Side-chain changes in an antibody Fv modelled against YedF

The starting design is an antibody Fv, a paired heavy and light variable domain, with no well-defined position on its target, the bacterial sulfurtransferase-like selenium metabolism protein YedF. All structures and binding changes described here come from computational prediction, not experiment.

Target: MEKEKQSVVNITSDKMGRGDDDLGGILMQSFVNTLIKLDPIPSKIIFYNSAVTLCIESSPVVDSLKELENKGVELLICGTCADFFDIKDKIGAGTISNMYTILETLNSADRVITP

Starting design: VH: QVQLQESGAELVRPGASVKLSCKASGYTFTVLFMNWVKQRPGQGLEWIGNILLKDGRTNYNQKFKDKATLTVDKSSNTAYIQLSSPTSEDSAVYYCTRNDDGPDYWGQGTTLTVSA VL: DIQLTQSPALMSASPGEKVTMTCSASSSIQDLYWYQQKPRSSPKPWIYLNSFLASGVPARFSGSGSGTSYSLTISSMEAEDAATYYCQQNYSYPRTFGGGTKLELK

The two are predicted to dock like this:
């Protein structure tokens, strides 16, 4: 029986790439909004640093993240980062996690995509 | 190496405001919250609140909102807790702690005694 | 507020006995922390993130659990394990501690 491959998306910022911040913000929104269209979709998505702000109820991508979560994608939010950005009580999608679970997820992934 | 050094024991009269300190050393802790925890003699632990060293942003346990004021001096990496109008109920050991995804760091505790 | 209920409040164990104590959360949390405290001493980090032992903690200790139900286990009681153990959640504000389990040597 062949083991199912696990793709993990590691989102490290609210902006995709370095350069122009306004463009980076638009690119990250497009990236997140497009994830549901992948076949297979990723099994888990990690958010740390400013990426945790993508997961709040007021985020322009929160509906896409909720859709991914409803499809069984696990959304892992760095707890220390959520504290720093003051968003723990504003989370619209995802679950507060920790650095060990994040590292374990990355270390056991068959493939890691970092936008 | 992270170390949290708290100020020494205090003996105060009821109503005399008191300010306790917690100095962090090691790497800069400006982006991490410093927590304050109270323990009355023979009793359990109560979280008072925390403060971000970088900008002074606070979260308070509602129980302590009118009793405790948390402040920081960023230049010295020192967090403070000020207790207003102390009563015998405020006699306790006060700990500062830093907690993230790893094992916590705790100060040695400051004993506050409020005597008549 | 997430309330943590520790059971039992007081227990005794003889050297060599297996010890299990519990921490129940009033709603689901992600990770639980355990502290050991001896008289006239500060609490010491003991177990973090449900199951990881803090530095210097003997291998006879273990932690487990998820959701609302967590436990600390000592595989074989030793005299120095007599202490009060507290659980703590950091999932939501206010951060809360359990009431403690006092473990005595029988």

Binder residues carry the prefix H: or L: for the heavy or light chain and are numbered sequentially along each; target residues have no prefix. Each variant is built on and compared with the current lead, initially the starting design.

In complex with the target, the H:L32H variant is predicted to have lower affinity. It replaces an aliphatic side chain in CDR-H1 with a polar ring, but neither version docks reliably, so no contact explains the decline.

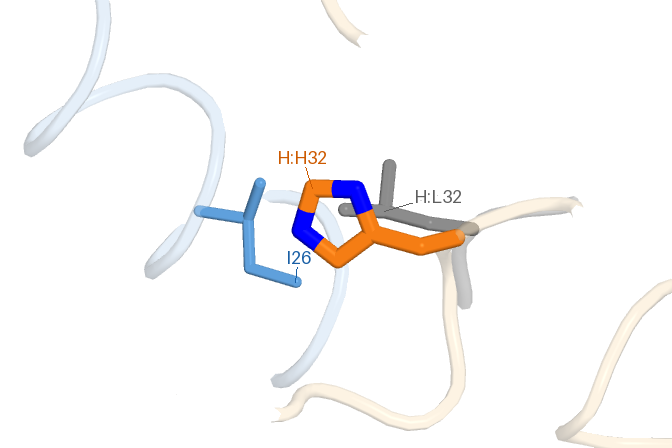
H:L32H near target I26, with the old binder overlaid on the new pose, the old side chain in gray, the new in orange and target residues in blue. These views use one predicted model apiece and draw its polar contacts as dashes; some don't hold up in repeat predictions, and the text doesn't count them.

The modelled effect of H:V31F is to weaken binding. A larger hydrophobic group at this neighbouring position leaves the placement of the Fv uncertain, and valine stays.

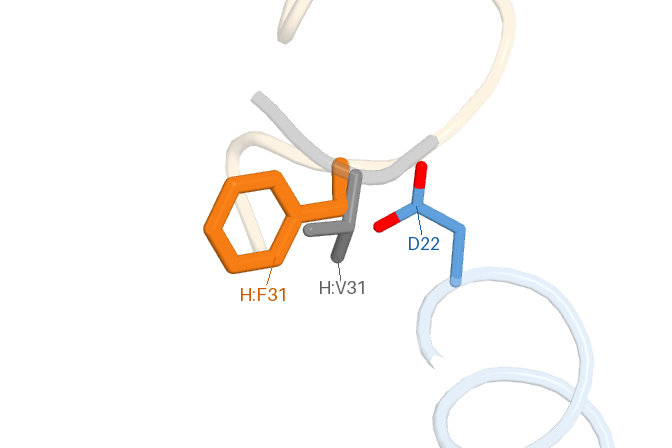
H:V31F near target D22, with the old binder overlaid on the new pose.

Introduced into this binder, H:F33Y is a predicted setback. The added hydroxyl could form hydrogen bonds, but this CDR-H1 variant still has no settled binding mode from which to read a cause.

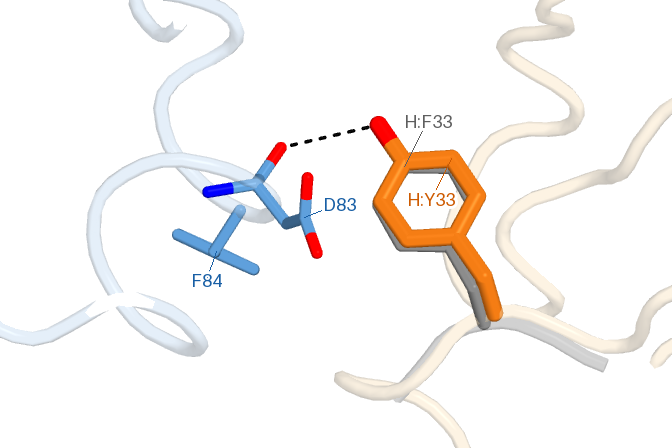
H:F33Y with target D83 and F84.

The complex bearing L:N90L is likely about as tight as that of the current lead. Exchanging an amide for a hydrophobic group in CDR-L3 leaves the docking unresolved, and the mutation is not kept.

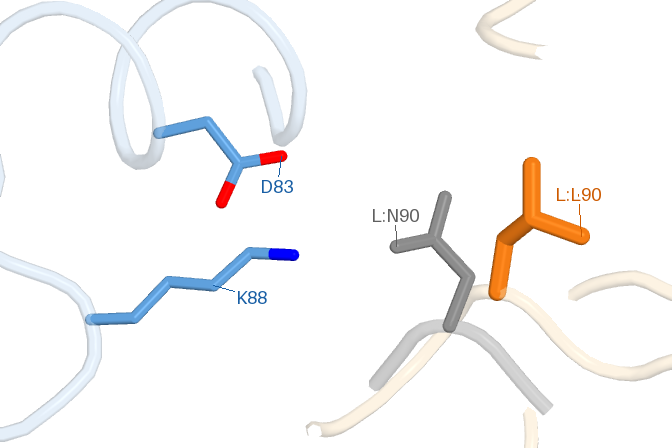
L:N90L with target D83 and K88.

With H:F33K in place, the target is predicted to be engaged better than by the current lead. A defined pose emerges, in which the lysine lies against D83, hydrogen-bonds to its backbone and forms salt bridges with D83 and D86. A positive charge plausibly suits this acidic patch in a way the uncharged rings could not. This variant becomes the current lead.

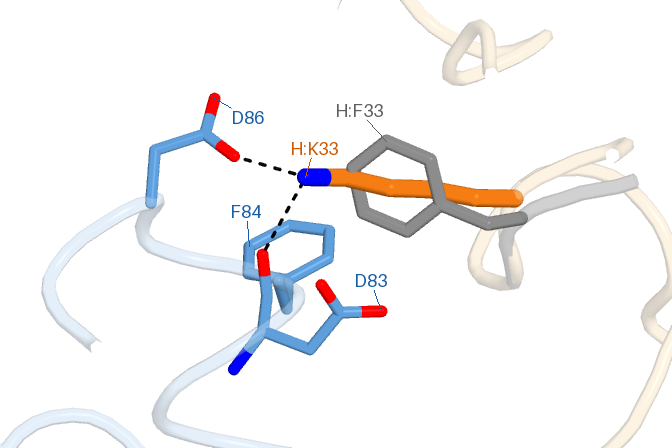
H:F33K with target D83, F84 and D86.

The H:K33R variant is computed to be roughly neutral for affinity. Arginine preserves the bond to the D83 backbone and the salt bridge with D86, but gives up the packing and charge pairing with D83. Elsewhere, H:V31 comes to rest on F84 while H:D101 loses its hydrogen bond to T80. These changes may offset one another, and lysine is retained.

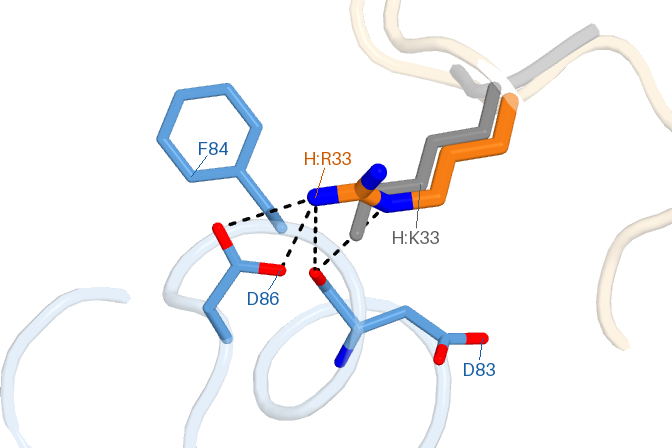
H:K33R with target D83, F84 and D86.

What H:K54N does to predicted binding is weaken it. The CDR-H2 lysine only grazes F84, and the shorter asparagine has no persistent contact with the target. So small a change in contact explains little, and the mutation is dropped.

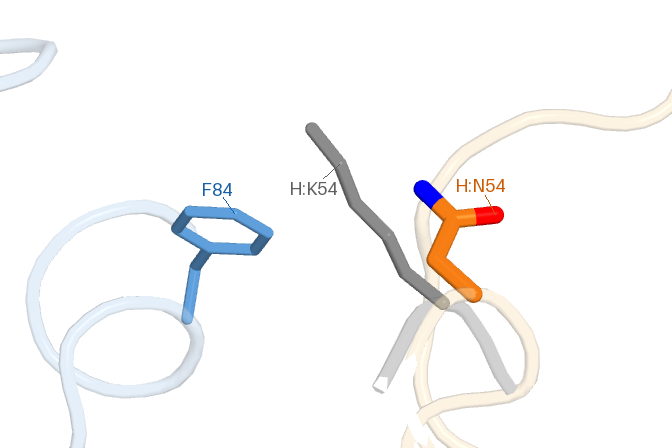
H:K54N with target F84.

H:R57A is a large setback for modelled binding. This CDR-H2 arginine hydrogen-bonds to the F84 backbone and forms a salt bridge with D86. Alanine can do neither, and the complex loses its defined pose, suggesting that the arginine anchors the heavy chain on the acidic patch.

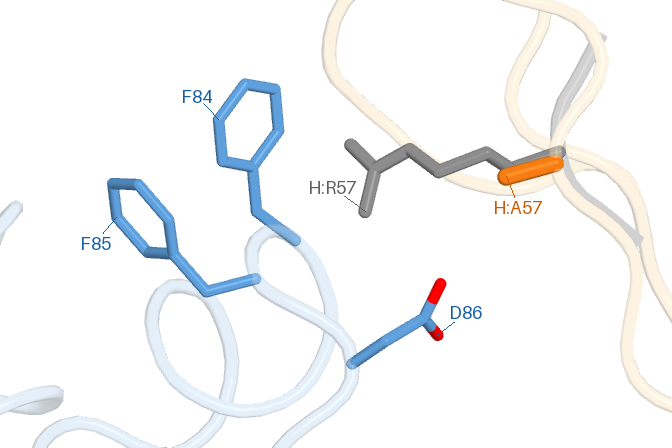
H:R57A with target F84, F85 and D86.

The complex bearing H:K54Y is likely tighter than that of the current lead. Tyrosine gives up the glancing contact with F84 and makes no lasting one of its own, but the interface shifts. H:D101 gains a backbone hydrogen bond to T80, and L:Q30 moves from T95 to lie against I96 and bond to its backbone. Meanwhile, the salt bridge from H:K33 to D83 and the hydrogen bond from L:D31 to N98 disappear. Since asparagine also lacks contact yet fares worse, the benefit is probably indirect, perhaps through the ring's effect on loop shape. The mutation joins H:F33K in the current lead.

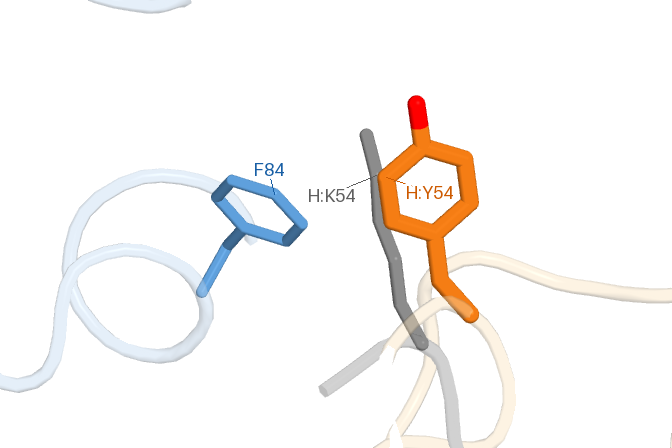
H:K54Y with target F84.

With H:L32H introduced into this new background, the target is predicted to be engaged far worse. The leucine only brushes T80, yet with histidine the Fv no longer docks reliably. That marginal contact hardly accounts for the loss; the ring may instead disturb CDR-H1 beside H:K33.

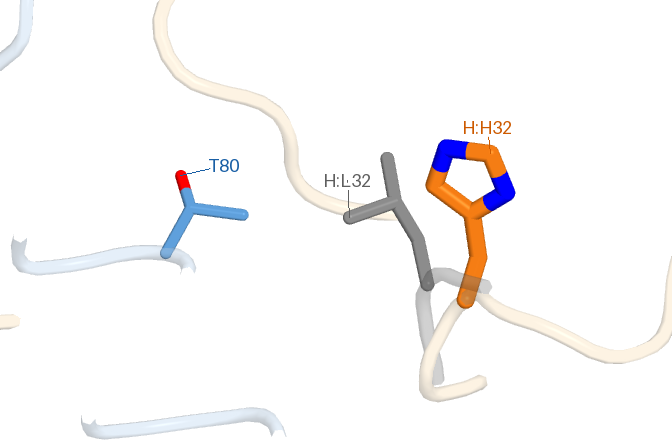
H:L32H with target T80.

The H:L52D variant is predicted to reduce affinity sharply. The CDR-H2 leucine sits against the aromatic ring of F84, whereas aspartate leaves the pose undefined. It removes a hydrophobic partner and brings negative charge toward D83 and D86, and either could be responsible.

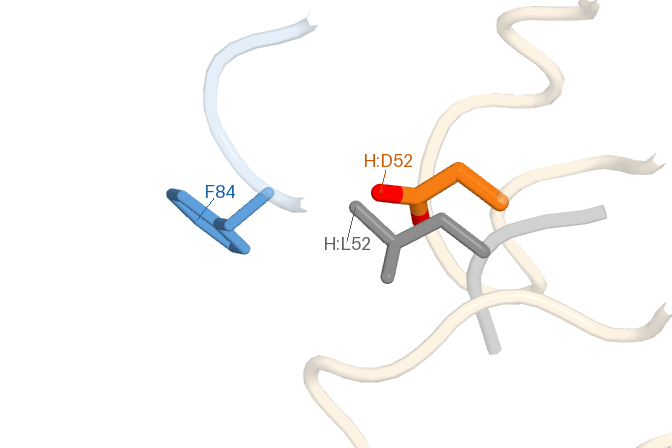
H:L52D with target F84.

The computed effect of H:L32N is to strengthen binding. Asparagine touches T80 as lightly as leucine does, and H:D101 loses its backbone hydrogen bond to T80, so the contacts do not explain the gain. Given both histidine results, this position may prefer a compact, non-aromatic side chain over polarity as such. The mutation is carried into the current lead.

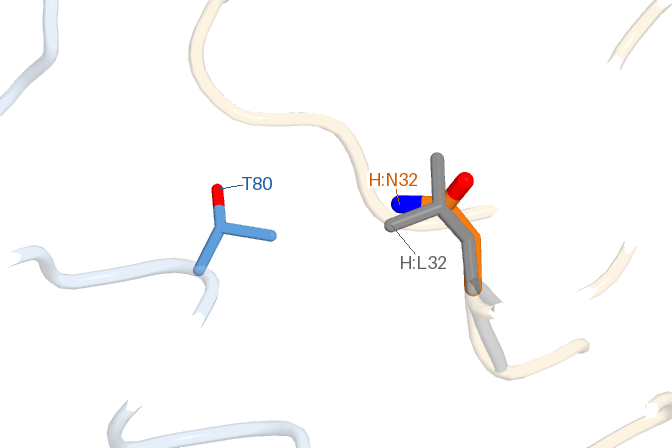
H:L32N with target T80.

Introduced at this stage, the reversion H:K33F is about neutral for predicted binding. Phenylalanine rests against D83 in place of lysine's bond to the D83 backbone and salt bridge with D86. H:R57 and L:Y93 also lose their links to D86, yet the pose survives. The charge that first accompanied a defined pose thus appears dispensable once H:Y54 and H:N32 are present. Lysine nevertheless stays.

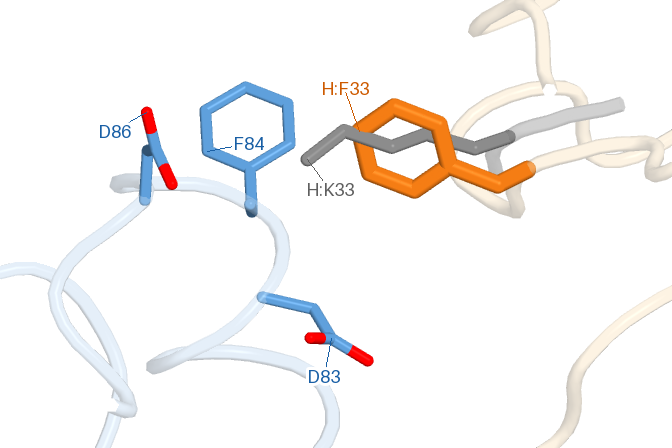
H:K33F with target D83, F84 and D86.

The complex bearing L:L49G is likely looser than that of the current lead. This CDR-L2 leucine covers S97 and N98, and glycine keeps no stable contact with the target. Lost packing is the simplest explanation, although a more flexible loop could contribute.

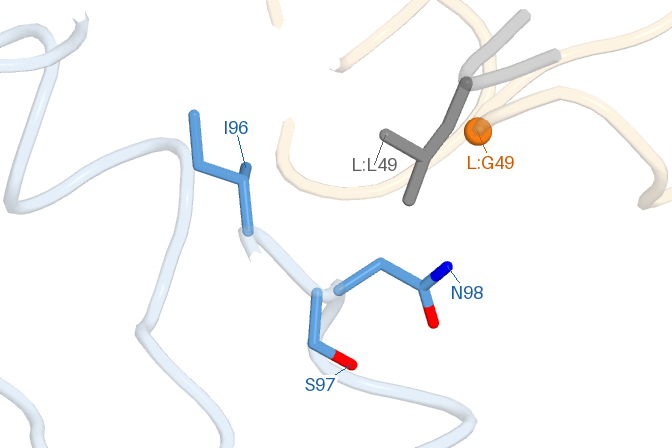
L:L49G with target I96, S97 and N98.

With L:D31F in place, the target is expected to be engaged far worse. The CDR-L1 aspartate forms a salt bridge with K88, while phenylalanine lies against I96 instead. L:N90 gains a hydrogen bond to K88, but L:L49 loses its packing with S97 and L:Y91 with I96. The ring seems to displace useful neighbours as well as removing a charge pair.

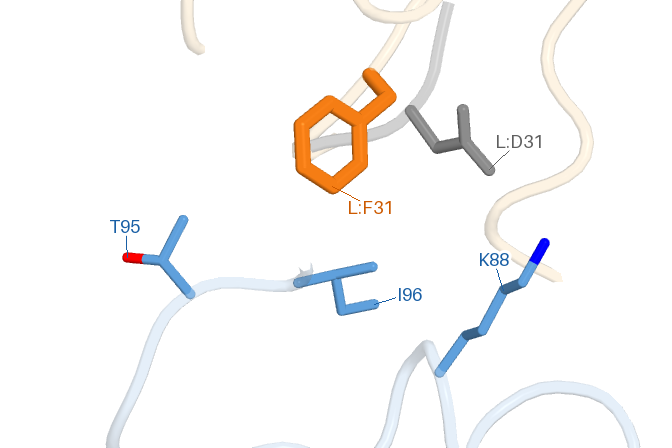
L:D31F with target K88, T95 and I96.

The L:N90D variant is predicted to lower affinity greatly. With asparagine there is a backbone hydrogen bond to K88; with aspartate, no dependable pose remains. As the two are similar in size, the charge is the likely cause, perhaps through repulsion from the acidic residues around K88. The earlier neutral result with uncharged leucine fits this reading, though it comes from a poorly docked background.

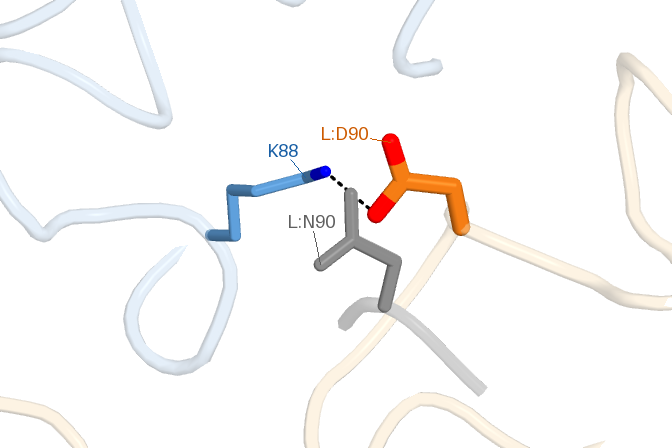
L:N90D with target K88.

The best design overall is therefore H:L32N+H:F33K+H:K54Y, with the light chain unchanged. It is predicted to bind far better than the starting design, and its interface is modelled with moderate confidence.

Final design: VH: QVQLQESGAELVRPGASVKLSCKASGYTFTVNKMNWVKQRPGQGLEWIGNILLYDGRTNYNQKFKDKATLTVDKSSNTAYIQLSSPTSEDSAVYYCTRNDDGPDYWGQGTTLTVSA VL: DIQLTQSPALMSASPGEKVTMTCSASSSIQDLYWYQQKPRSSPKPWIYLNSFLASGVPARFSGSGSGTSYSLTISSMEAEDAATYYCQQNYSYPRTFGGGTKLELK

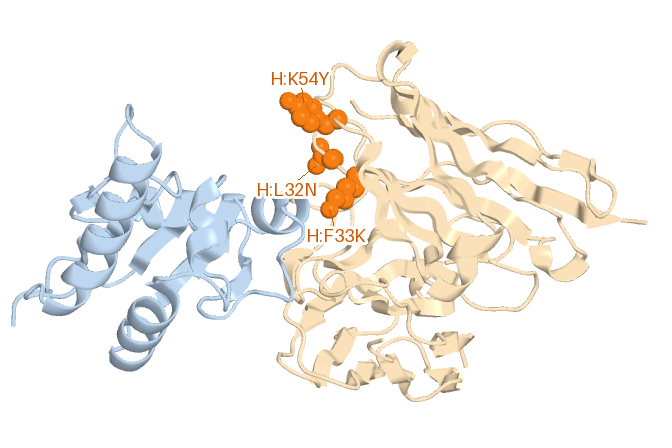
The whole final complex, with the target in pale blue, the binder in pale orange and side chains that differ from the start as orange spheres.

Against YedF, the predictions favor a binder that meets the acidic patch at D83 and D86 with positive and hydrogen-bonding groups. Arginine at H:57 has the strongest support. H:33 accepts lysine or arginine, and even phenylalanine in the final background, while L:R95 and L:Y93 also reach the patch. The adjacent F84 calls for hydrophobic side chains, supplied by H:L52 and H:V31.

On the light-chain side, the predictions favor an aspartate at L:31 opposite K88, a neutral residue at L:90 and a leucine at L:49 against S97 and N98. Further contacts, untested by mutation, come from L:Q30 at I96, L:Y91 at K88, D89 and I96, L:S92 at D89, L:F52 at N98, and H:D101 at T80, N98 and M99. At the margins, asparagine at H:32 and tyrosine at H:54 are preferred, apparently for indirect reasons. The changes to avoid are negative charge at H:52 or L:90, truncation of H:57 or L:49, a bulky ring at L:31, histidine at H:32 and asparagine at H:54.